# Varying a Nanobody Against an Integron Gene Cassette Protein

The target was a bacterial integron gene cassette protein, possibly a single domain of it. Its binding site lay mostly on strands, with nonpolar residues such as Phe3, Phe81, Val83 and Leu97 alongside polar Gln6, Asp35 and Asp93.

Target sequence: MKFQNQPSVCFGIKESKGEFDGKAFSSTTFYLPADMAGNQSGRAIGVVTTPHKFGDASEFAKWAHLEKSFPVGGVPVLCDFDVVAGRDANGKDQAKLMLVGIRPAPANKG

Starting nanobody: QVQLVESGGGLVQAGASLRLSCAASGSISGYTNFVIGWYRQAPGKQRELVAAIWSGNDEANYADSVKGRFTISRDRAKNMVYLQMNSLKPEDTAVYYCNFANPGSPPSKDSWGQGTQVTVSS

This is the structural model for those sequences.
């Protein structure tokens, strides 16, 4: 079940390319806003991010021209997500929100 | 920890309507990258997503098996999510659950409630 063109902000990207245990790997990781892990013992202020893989390492180069924007409030993006029902490593049911597309959004006034 | 309470299930005849409710605790509405969904599980089957609503813009999506019959909606002031189920069929018989999914993936801790049983007799 897909949700396309969802507005977000990307705070960073990381290329990962190499070989491990005789197998090549190639990916680009996008750092998107996430919920701060909450307990009942205090308050939280700010933004944290979680990693989301999309595409191979060549995806990184498509974003390189925006490098200077990432430290200055991040890069506005449009995301495509796929929502799936699955199972965790313990066989329990879980809902997953998977990144299946990402691109720069046009800058616009709020 | 997010707490979810489903209600509104029951035993109905084919062609009837029911409205399910999901009461959510917490304040996860400040994030733009999560979905609130209704899932169902029939005996001996995997839990399947039937309807979902995007937290930012309330965009709704449906599984093909329920399109045109089910409507998901949200009351942001009450922190409630609803599933209006019309033209119910025996194949809709299941335990219905609501859940939140976010980009960070849920931790291994289960955020599922006990669900609400919907039984549709022919």
């Amino acid at each position: 079940m897909k949700f396309q063109n969802q507005p977000s902000v990307c705070f960073g990207i990381k290329e990962s390319k190499g070989e491990f245990d005789g197998k090549a790997f190639s990916s680009t990781t996008f750092y998107l806003p996430a919920d701060m892990a909450g307990n009942q013992s205090g308050r939280a202020i700010g933004v944290v991010t979680t990693p989301h893989k999309f595409g191979d390492a060549s995806e990184f180069a498509k974003w390189a021209h925006l490098e200077k924007s990432f430290p200055v409030g991040g890069v506005p993006v449009l995301c495509d997500f796929d929502v799936v029902a699955g199972r965790d490593a313990n066989g329990k049911d879980q809902a997953k929100l998977m990144l299946v597309g990402i691109r720069p959004a046009p800058a616009n006034k709020g | 920890q997010v707490q979810l309470v489903e209600s509104g299930g029951g035993l109905v005849q084919a062609g009837a309507s029911l409205r399910l409710s999901c009461a959510a605790s917490g304040s996860i509405s400040g994030y733009t990258n999560f979905v609130i969904g209704w899932y169902r599980q029939a005996p001996g089957k995997q839990r399947e997503l039937v309807a979902a609503i995007w937290s930012g813009n309330d965009e709704a999506n449906y599984a093909d098996s329920v399109k045109g019959r089910f409507t998901i909606s949200r009351d942001r002031a009450k922190n409630m999510v609803y599933l209006q189920m019309n033209s119910l069929k025996p194949e809709d018989t299941a335990v219905y659950y609501c859940n939140f999914a976010n980009p960070g993936s849920p931790p291994s801790k289960d955020s599922w409630g006990q669900g609400t049983q919907v039984t549709v007799s022919s």

All structures and outcomes here were computed, so experiments might show different effects on binding. Numbering runs sequentially along each chain rather than by an antibody scheme, and every replacement was in the nanobody.

At the start, the binder's CDR2 loop faced target Phe3 and Gln6, while CDR1 and CDR3 both reached target Leu97. Framework Arg47 formed a salt bridge with target Asp93. Each variant was built on the best design so far and compared with it.

## E59D and P106A

Combining E59D in CDR2 with P106A in CDR3 left the prediction about level. Aspartate, one carbon shorter than glutamate, still leaned on target Phe3 but lost the hydrogen bond to Gln6. Position 106 had no lasting contact either way. Neither replacement was kept.

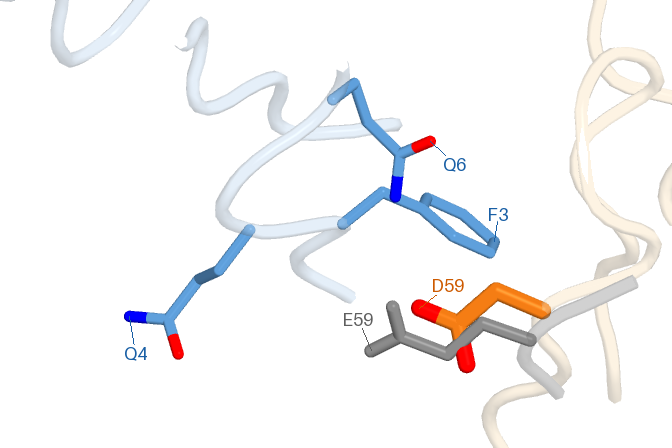
E59D near target Phe3, Gln4 and Gln6, with the old side chain gray, the new one orange and the target blue. Throughout, dashed lines are the polar contacts of just the one model drawn; only those that persist from model to model count as bonds in the text.

## V35M, A52S and I53P

V35M in CDR1, with A52S and I53P in CDR2, underperformed badly in silico. Binder Val35 had nestled against target Phe3, Val83 and Leu97; Ala52 had touched Phe3, and Ile53 had grazed it. No reliable binding arrangement emerged. Crowding by methionine, serine's polarity or proline's backbone constraint could each have contributed.

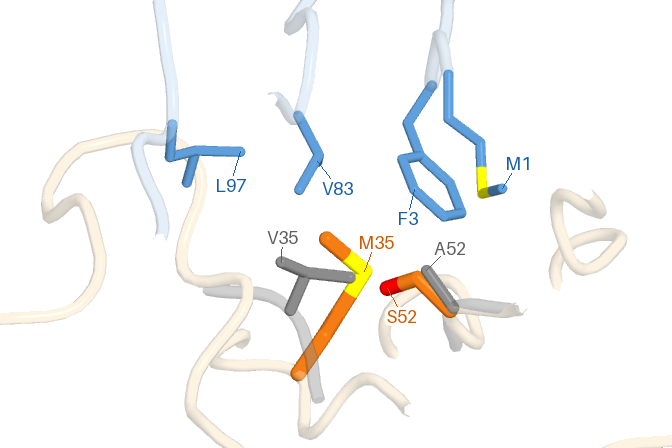
V35M and A52S laid onto the earlier pose, beside target Met1, Phe3, Val83 and Leu97.

## Y31F, N57Y and N61M

With Y31F in CDR1 and N57Y and N61M in CDR2, the nanobody was less likely to bind, by the model. Tyr31 had rested on target Asp35, while Asn57 and Asn61 had hydrogen-bonded to target Gln6 and the Lys2 backbone. Removing both amides may have cost those anchors, but the new placement was too uncertain to tell.

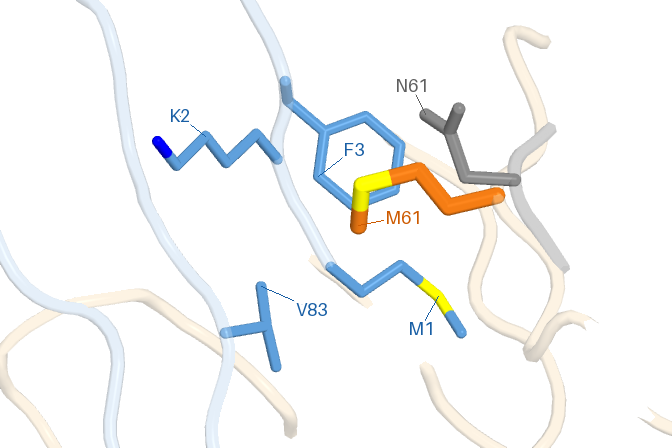
N61M laid onto the earlier pose, near target Met1, Lys2, Phe3 and Val83.

## V35L and I53T

V35L and I53T came out behind in the prediction. Leucine enlarged the side chain facing target Phe3, Val83 and Leu97, and threonine made position 53 more polar. Without a dependable modelled complex, their effects could not be separated.

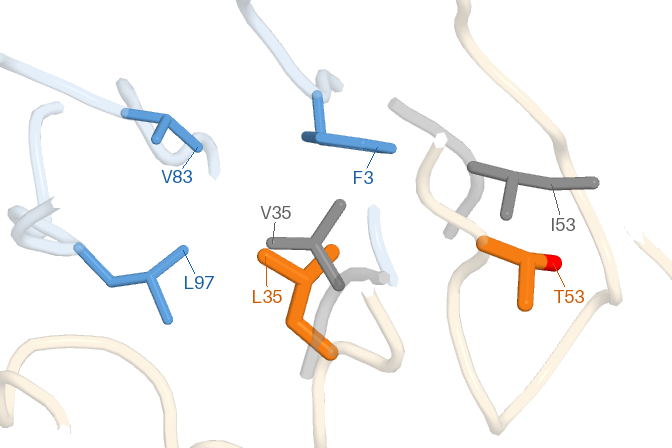
V35L and I53T with target Phe3, Val83 and Leu97.

## Y31N, V35Y and P103F

The variant carrying Y31N and V35Y in CDR1 and P103F in CDR3 was inferior by the score. Binder Pro103 had lain against target Phe81 and Leu97, and Val35 also met Leu97. Two new rings may have overfilled that area, although the variant's position on the target was unresolved.

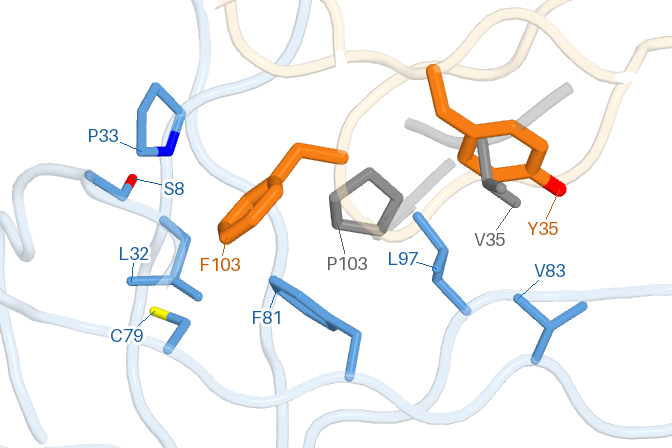
P103F and V35Y near target Leu32, Phe81, Val83 and Leu97.

## P103L

P103L alone was predicted to stabilize the complex. Leucine retained the contacts with target Phe81 and Leu97 and added a backbone hydrogen bond with target Asp35, as did binder Thr32 and Ser105. Unlike proline, leucine has a backbone NH and leaves the loop freer, which probably helped CDR3 settle. This became the best design so far.

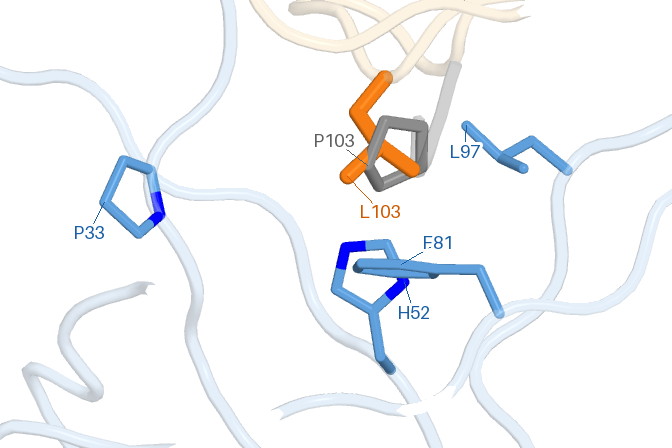
P103L among target Pro33, His52, Phe81 and Leu97.

## I53L

I53L fell far behind in the prediction. Both isomers only brushed target Phe3, so direct contact did not explain the gap. Binder Leu103 and Ser105 lost their bonds with target Asp35, hinting at an indirect effect on loop positioning.

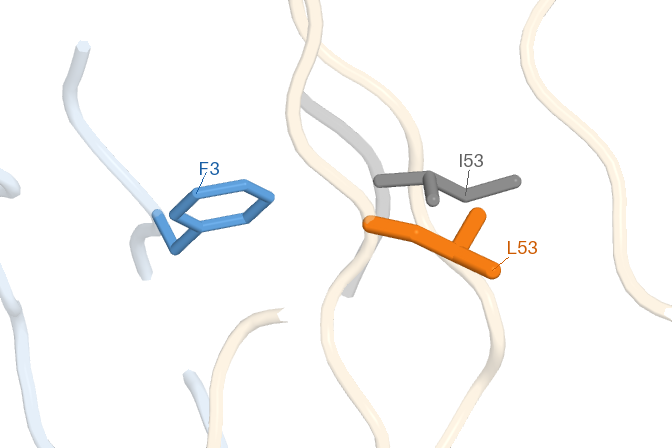
I53L beside target Phe3.

## A52L

A52L made little difference in silico. Alanine had touched only target Phe3, whereas leucine also reached Met1 and Val83; elsewhere, binder Asp110 lost its packing against target Gln94. There was evidently room for a larger nonpolar group, but no clear reward, and alanine stayed.

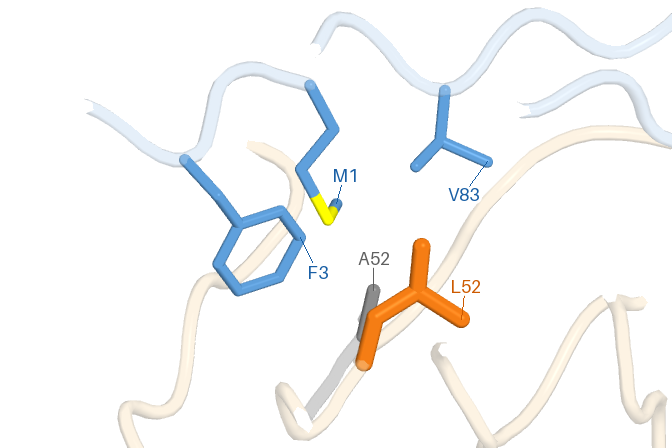
A52L with target Met1, Phe3 and Val83.

## G30Q and V35L

By the model, G30Q and V35L in CDR1 made binding much less likely. Binder Leu35 met the same three target residues as valine, and Gln30, like glycine, hardly reached target Asp35. Hydrogen bonds to Asp35 from binder residues 32, 103 and 105 disappeared. Added bulk or the loss of glycine's flexibility may have displaced the loops.

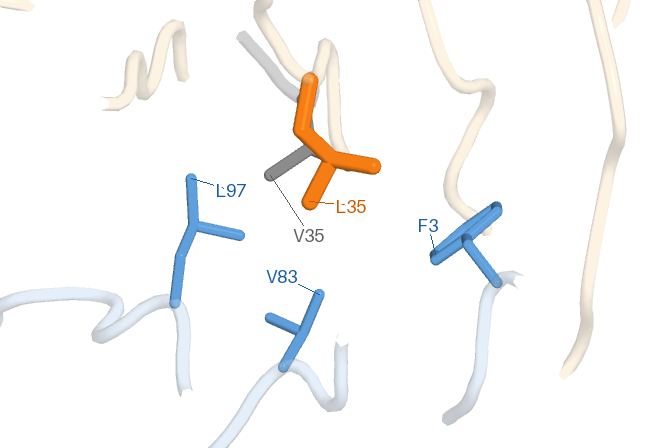
V35L against target Phe3, Val83 and Leu97.

## W54V

W54V in CDR2 scored roughly even with the best design so far. Tryptophan had spanned target Phe3, Gln6, Phe81 and Leu97, hydrogen-bonding to Gln6. Valine kept only the packing on Phe3 and Gln6, while binder Asn33 gained contact with Phe81, perhaps compensating. The large ring seemed dispensable, though the replacement was not adopted.

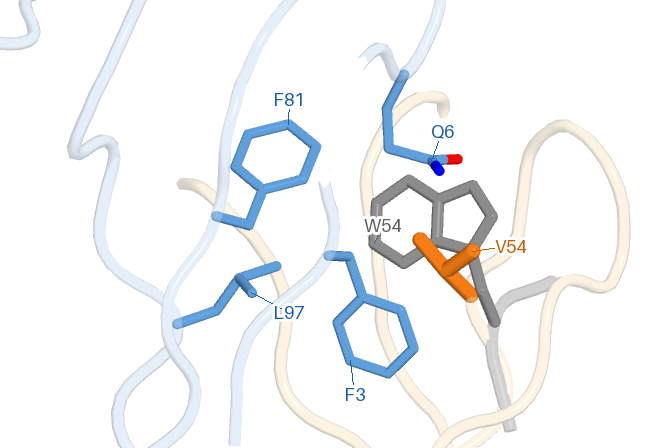
W54V near target Phe3, Gln6, Phe81 and Leu97.

## I53Y

I53Y was predicted to destabilize the complex. Tyrosine gained no real hold on target Phe3, and the same bonds to target Asp35 vanished as with I53L. Isoleucine's branching close to the backbone may have mattered for the nanobody's own shape.

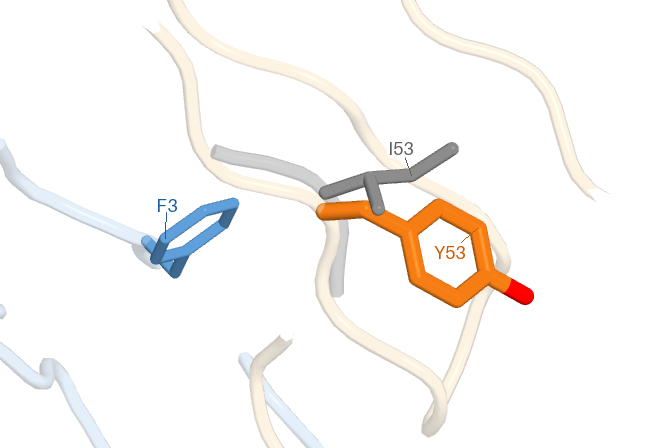
I53Y beside target Phe3.

## W54Q

W54Q was far inferior by the score, and no trustworthy complex was modelled. Since valine had been tolerated, shrinkage was an unlikely cause. More plausibly, a polar amide was poorly suited to lie by the rings of target Phe3 and Phe81.

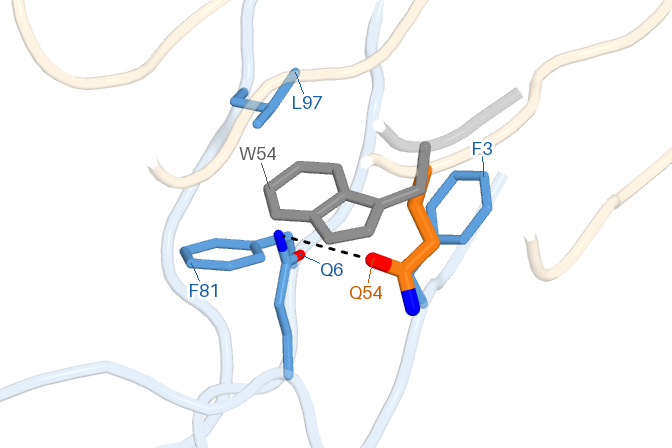
W54Q with target Phe3, Gln6, Phe81 and Leu97.

## G30D and N57T

G30D in CDR1 and N57T in CDR2 underperformed in silico. Asn57 by now only skimmed target Gln6, and threonine did likewise. Asp30 gave up glycine's faint contact with target Asp35, and three backbone hydrogen bonds to that residue were lost. Repulsion between the aspartates was a possible, unproven cause.

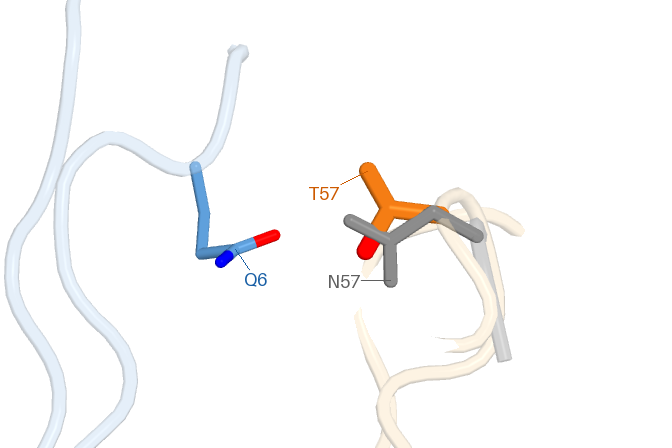
N57T near target Gln6.

## D110F

In CDR3, D110F left the nanobody less likely to bind, by the model. Aspartate had lain against target Gln94 and hydrogen-bonded to the Ala95 backbone. Phenylalanine, whose ring cannot make that bond, found no stable contact, suggesting that this spot suited a small polar group.

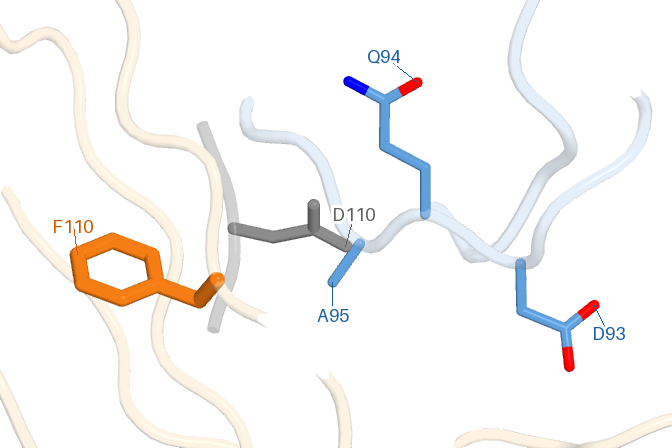
D110F with target Asp93, Gln94 and Ala95.

## N33T and W54M

N33T in CDR1 together with W54M came out ahead in the prediction. Binder Asn33 had made only glancing contacts, whereas threonine packed against target Phe81. Flexible, nonpolar methionine covered target Phe3, Gln6 and Phe81, and binder Leu103 gained target His52.

Both replacements were carried forward, with the credit undivided. Several hydrogen bonds to target Asp35 were lost here too, so their loss alone was unlikely to explain the earlier setbacks.

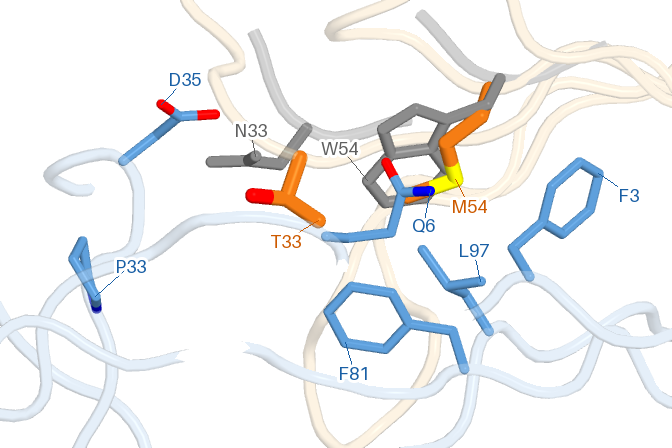
W54M and N33T near target Phe3, Gln6, Asp35 and Phe81.

## Y31R, A52K and A60G

Y31R in CDR1, with A52K and A60G in CDR2, was predicted to destabilize the complex severely. Tyr31 had contacted target Asp35, Ala52 had met Phe3, and Ala60 had scarcely reached it. Placing charged lysine against that nonpolar patch was a plausible problem, but no convincing arrangement emerged to check this.

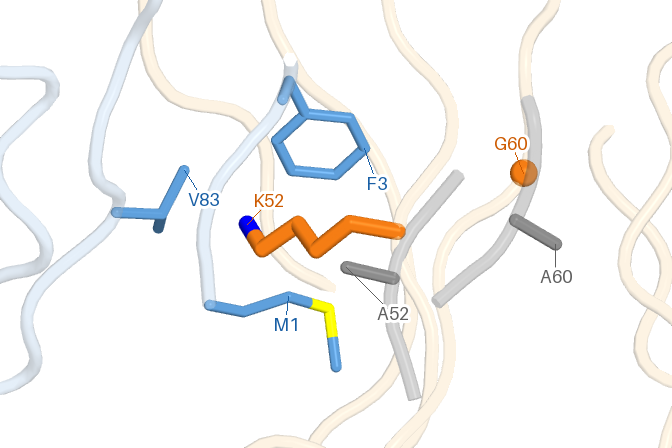
A52K and A60G near target Met1, Phe3 and Val83.

## E59Y, N99S and P107Y

E59Y in CDR2 plus N99S and P107Y in CDR3 proved inferior by the score. Tyr59 kept the contact with target Phe3 but not the bond to Gln6, while Ser99 and Tyr107 stayed peripheral. E59D had lost that bond without an evident penalty, so other changes may have mattered, such as binder Val35 parting from Phe3.

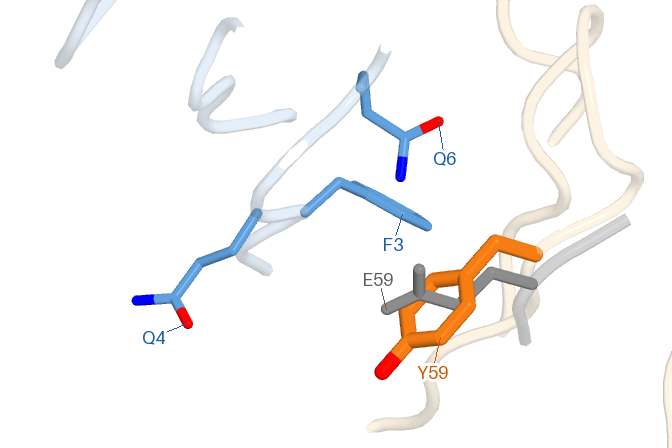
E59Y with target Phe3, Gln4 and Gln6.

## N57D, A101V and P107G

With N57D in CDR2 and A101V and P107G in CDR3, the variant outperformed the best design so far in silico. Asp57 hydrogen-bonded to target Gln6, which asparagine had only skimmed. Val101 turned alanine's marginal contacts into packing against target Ala95, Lys96 and Leu97, plausibly filling a gap. Position 107 still had no persistent contact. All three were kept, though none was tested alone.

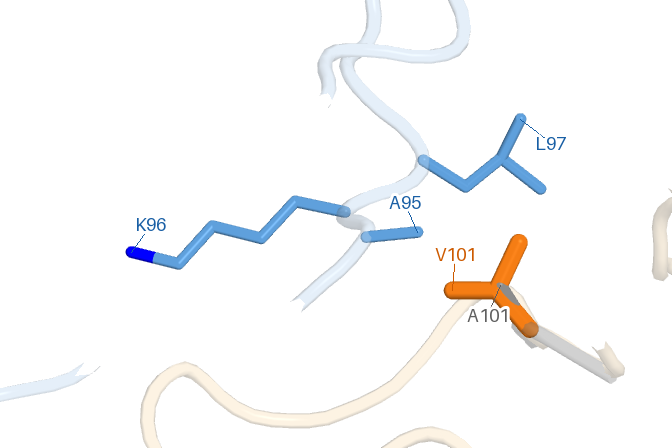
A101V against target Ala95, Lys96 and Leu97.

## A52L and L103H

Pairing A52L with L103H came out behind in the prediction. Binder Leu52 again reached target Met1, Phe3 and Val83. His103 hydrogen-bonded to target His52 but lost leucine's contact with target Leu32. As A52L had been neutral in an earlier background, the polar ring in this largely nonpolar pocket was the likelier cause.

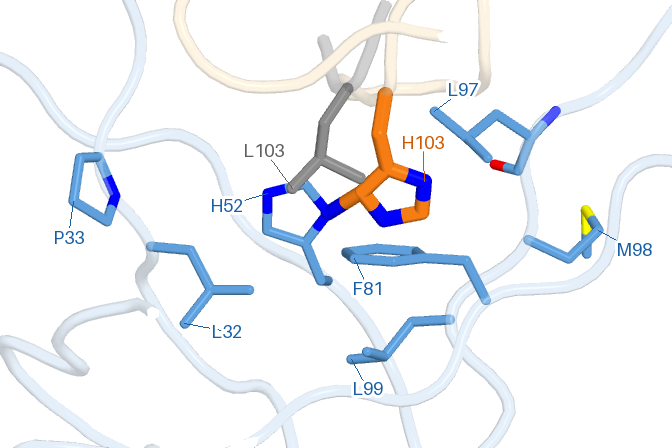
L103H among target Leu32, His52, Phe81 and Leu97.

## What this target wants from a binder

The best design overall carried N33T, W54M, N57D, A101V, P103L and P107G, and was far superior to the starting nanobody in the prediction, with a confidently modelled interface.

Final nanobody: QVQLVESGGGLVQAGASLRLSCAASGSISGYTTFVIGWYRQAPGKQRELVAAIMSGDDEANYADSVKGRFTISRDRAKNMVYLQMNSLKPEDTAVYYCNFVNLGSPGSKDSWGQGTQVTVSS

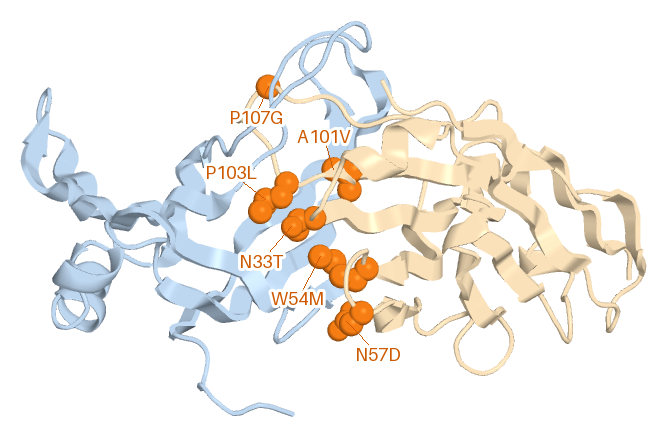
The final complex, with the target pale blue, the binder pale orange and side chains that differ from the start as orange spheres.

The predictions favored moderately sized, mostly nonpolar side chains over target Phe3, Phe81, Val83 and Leu97: valine at binder positions 35 and 101, threonine at 33, methionine at 54 and leucine at 103. Only the gain from Leu103 was isolated. Position 52 accepted alanine or leucine.

Around that core, the favored design placed polar groups within reach of partners. Binder Asp57 and Glu59 bonded to target Gln6, Asn61 to the Lys2 backbone and Asp110 to the Ala95 backbone. Framework Arg47 and Trp112 held target Asp93.

The predictions argued against glutamine at binder position 54, phenylalanine at 110 and replacing Ile53, despite its minimal contact. More tentatively, because other replacements came along, they disfavored enlarging Val35, replacing Gly30 and putting polar side chains at 52 or 103.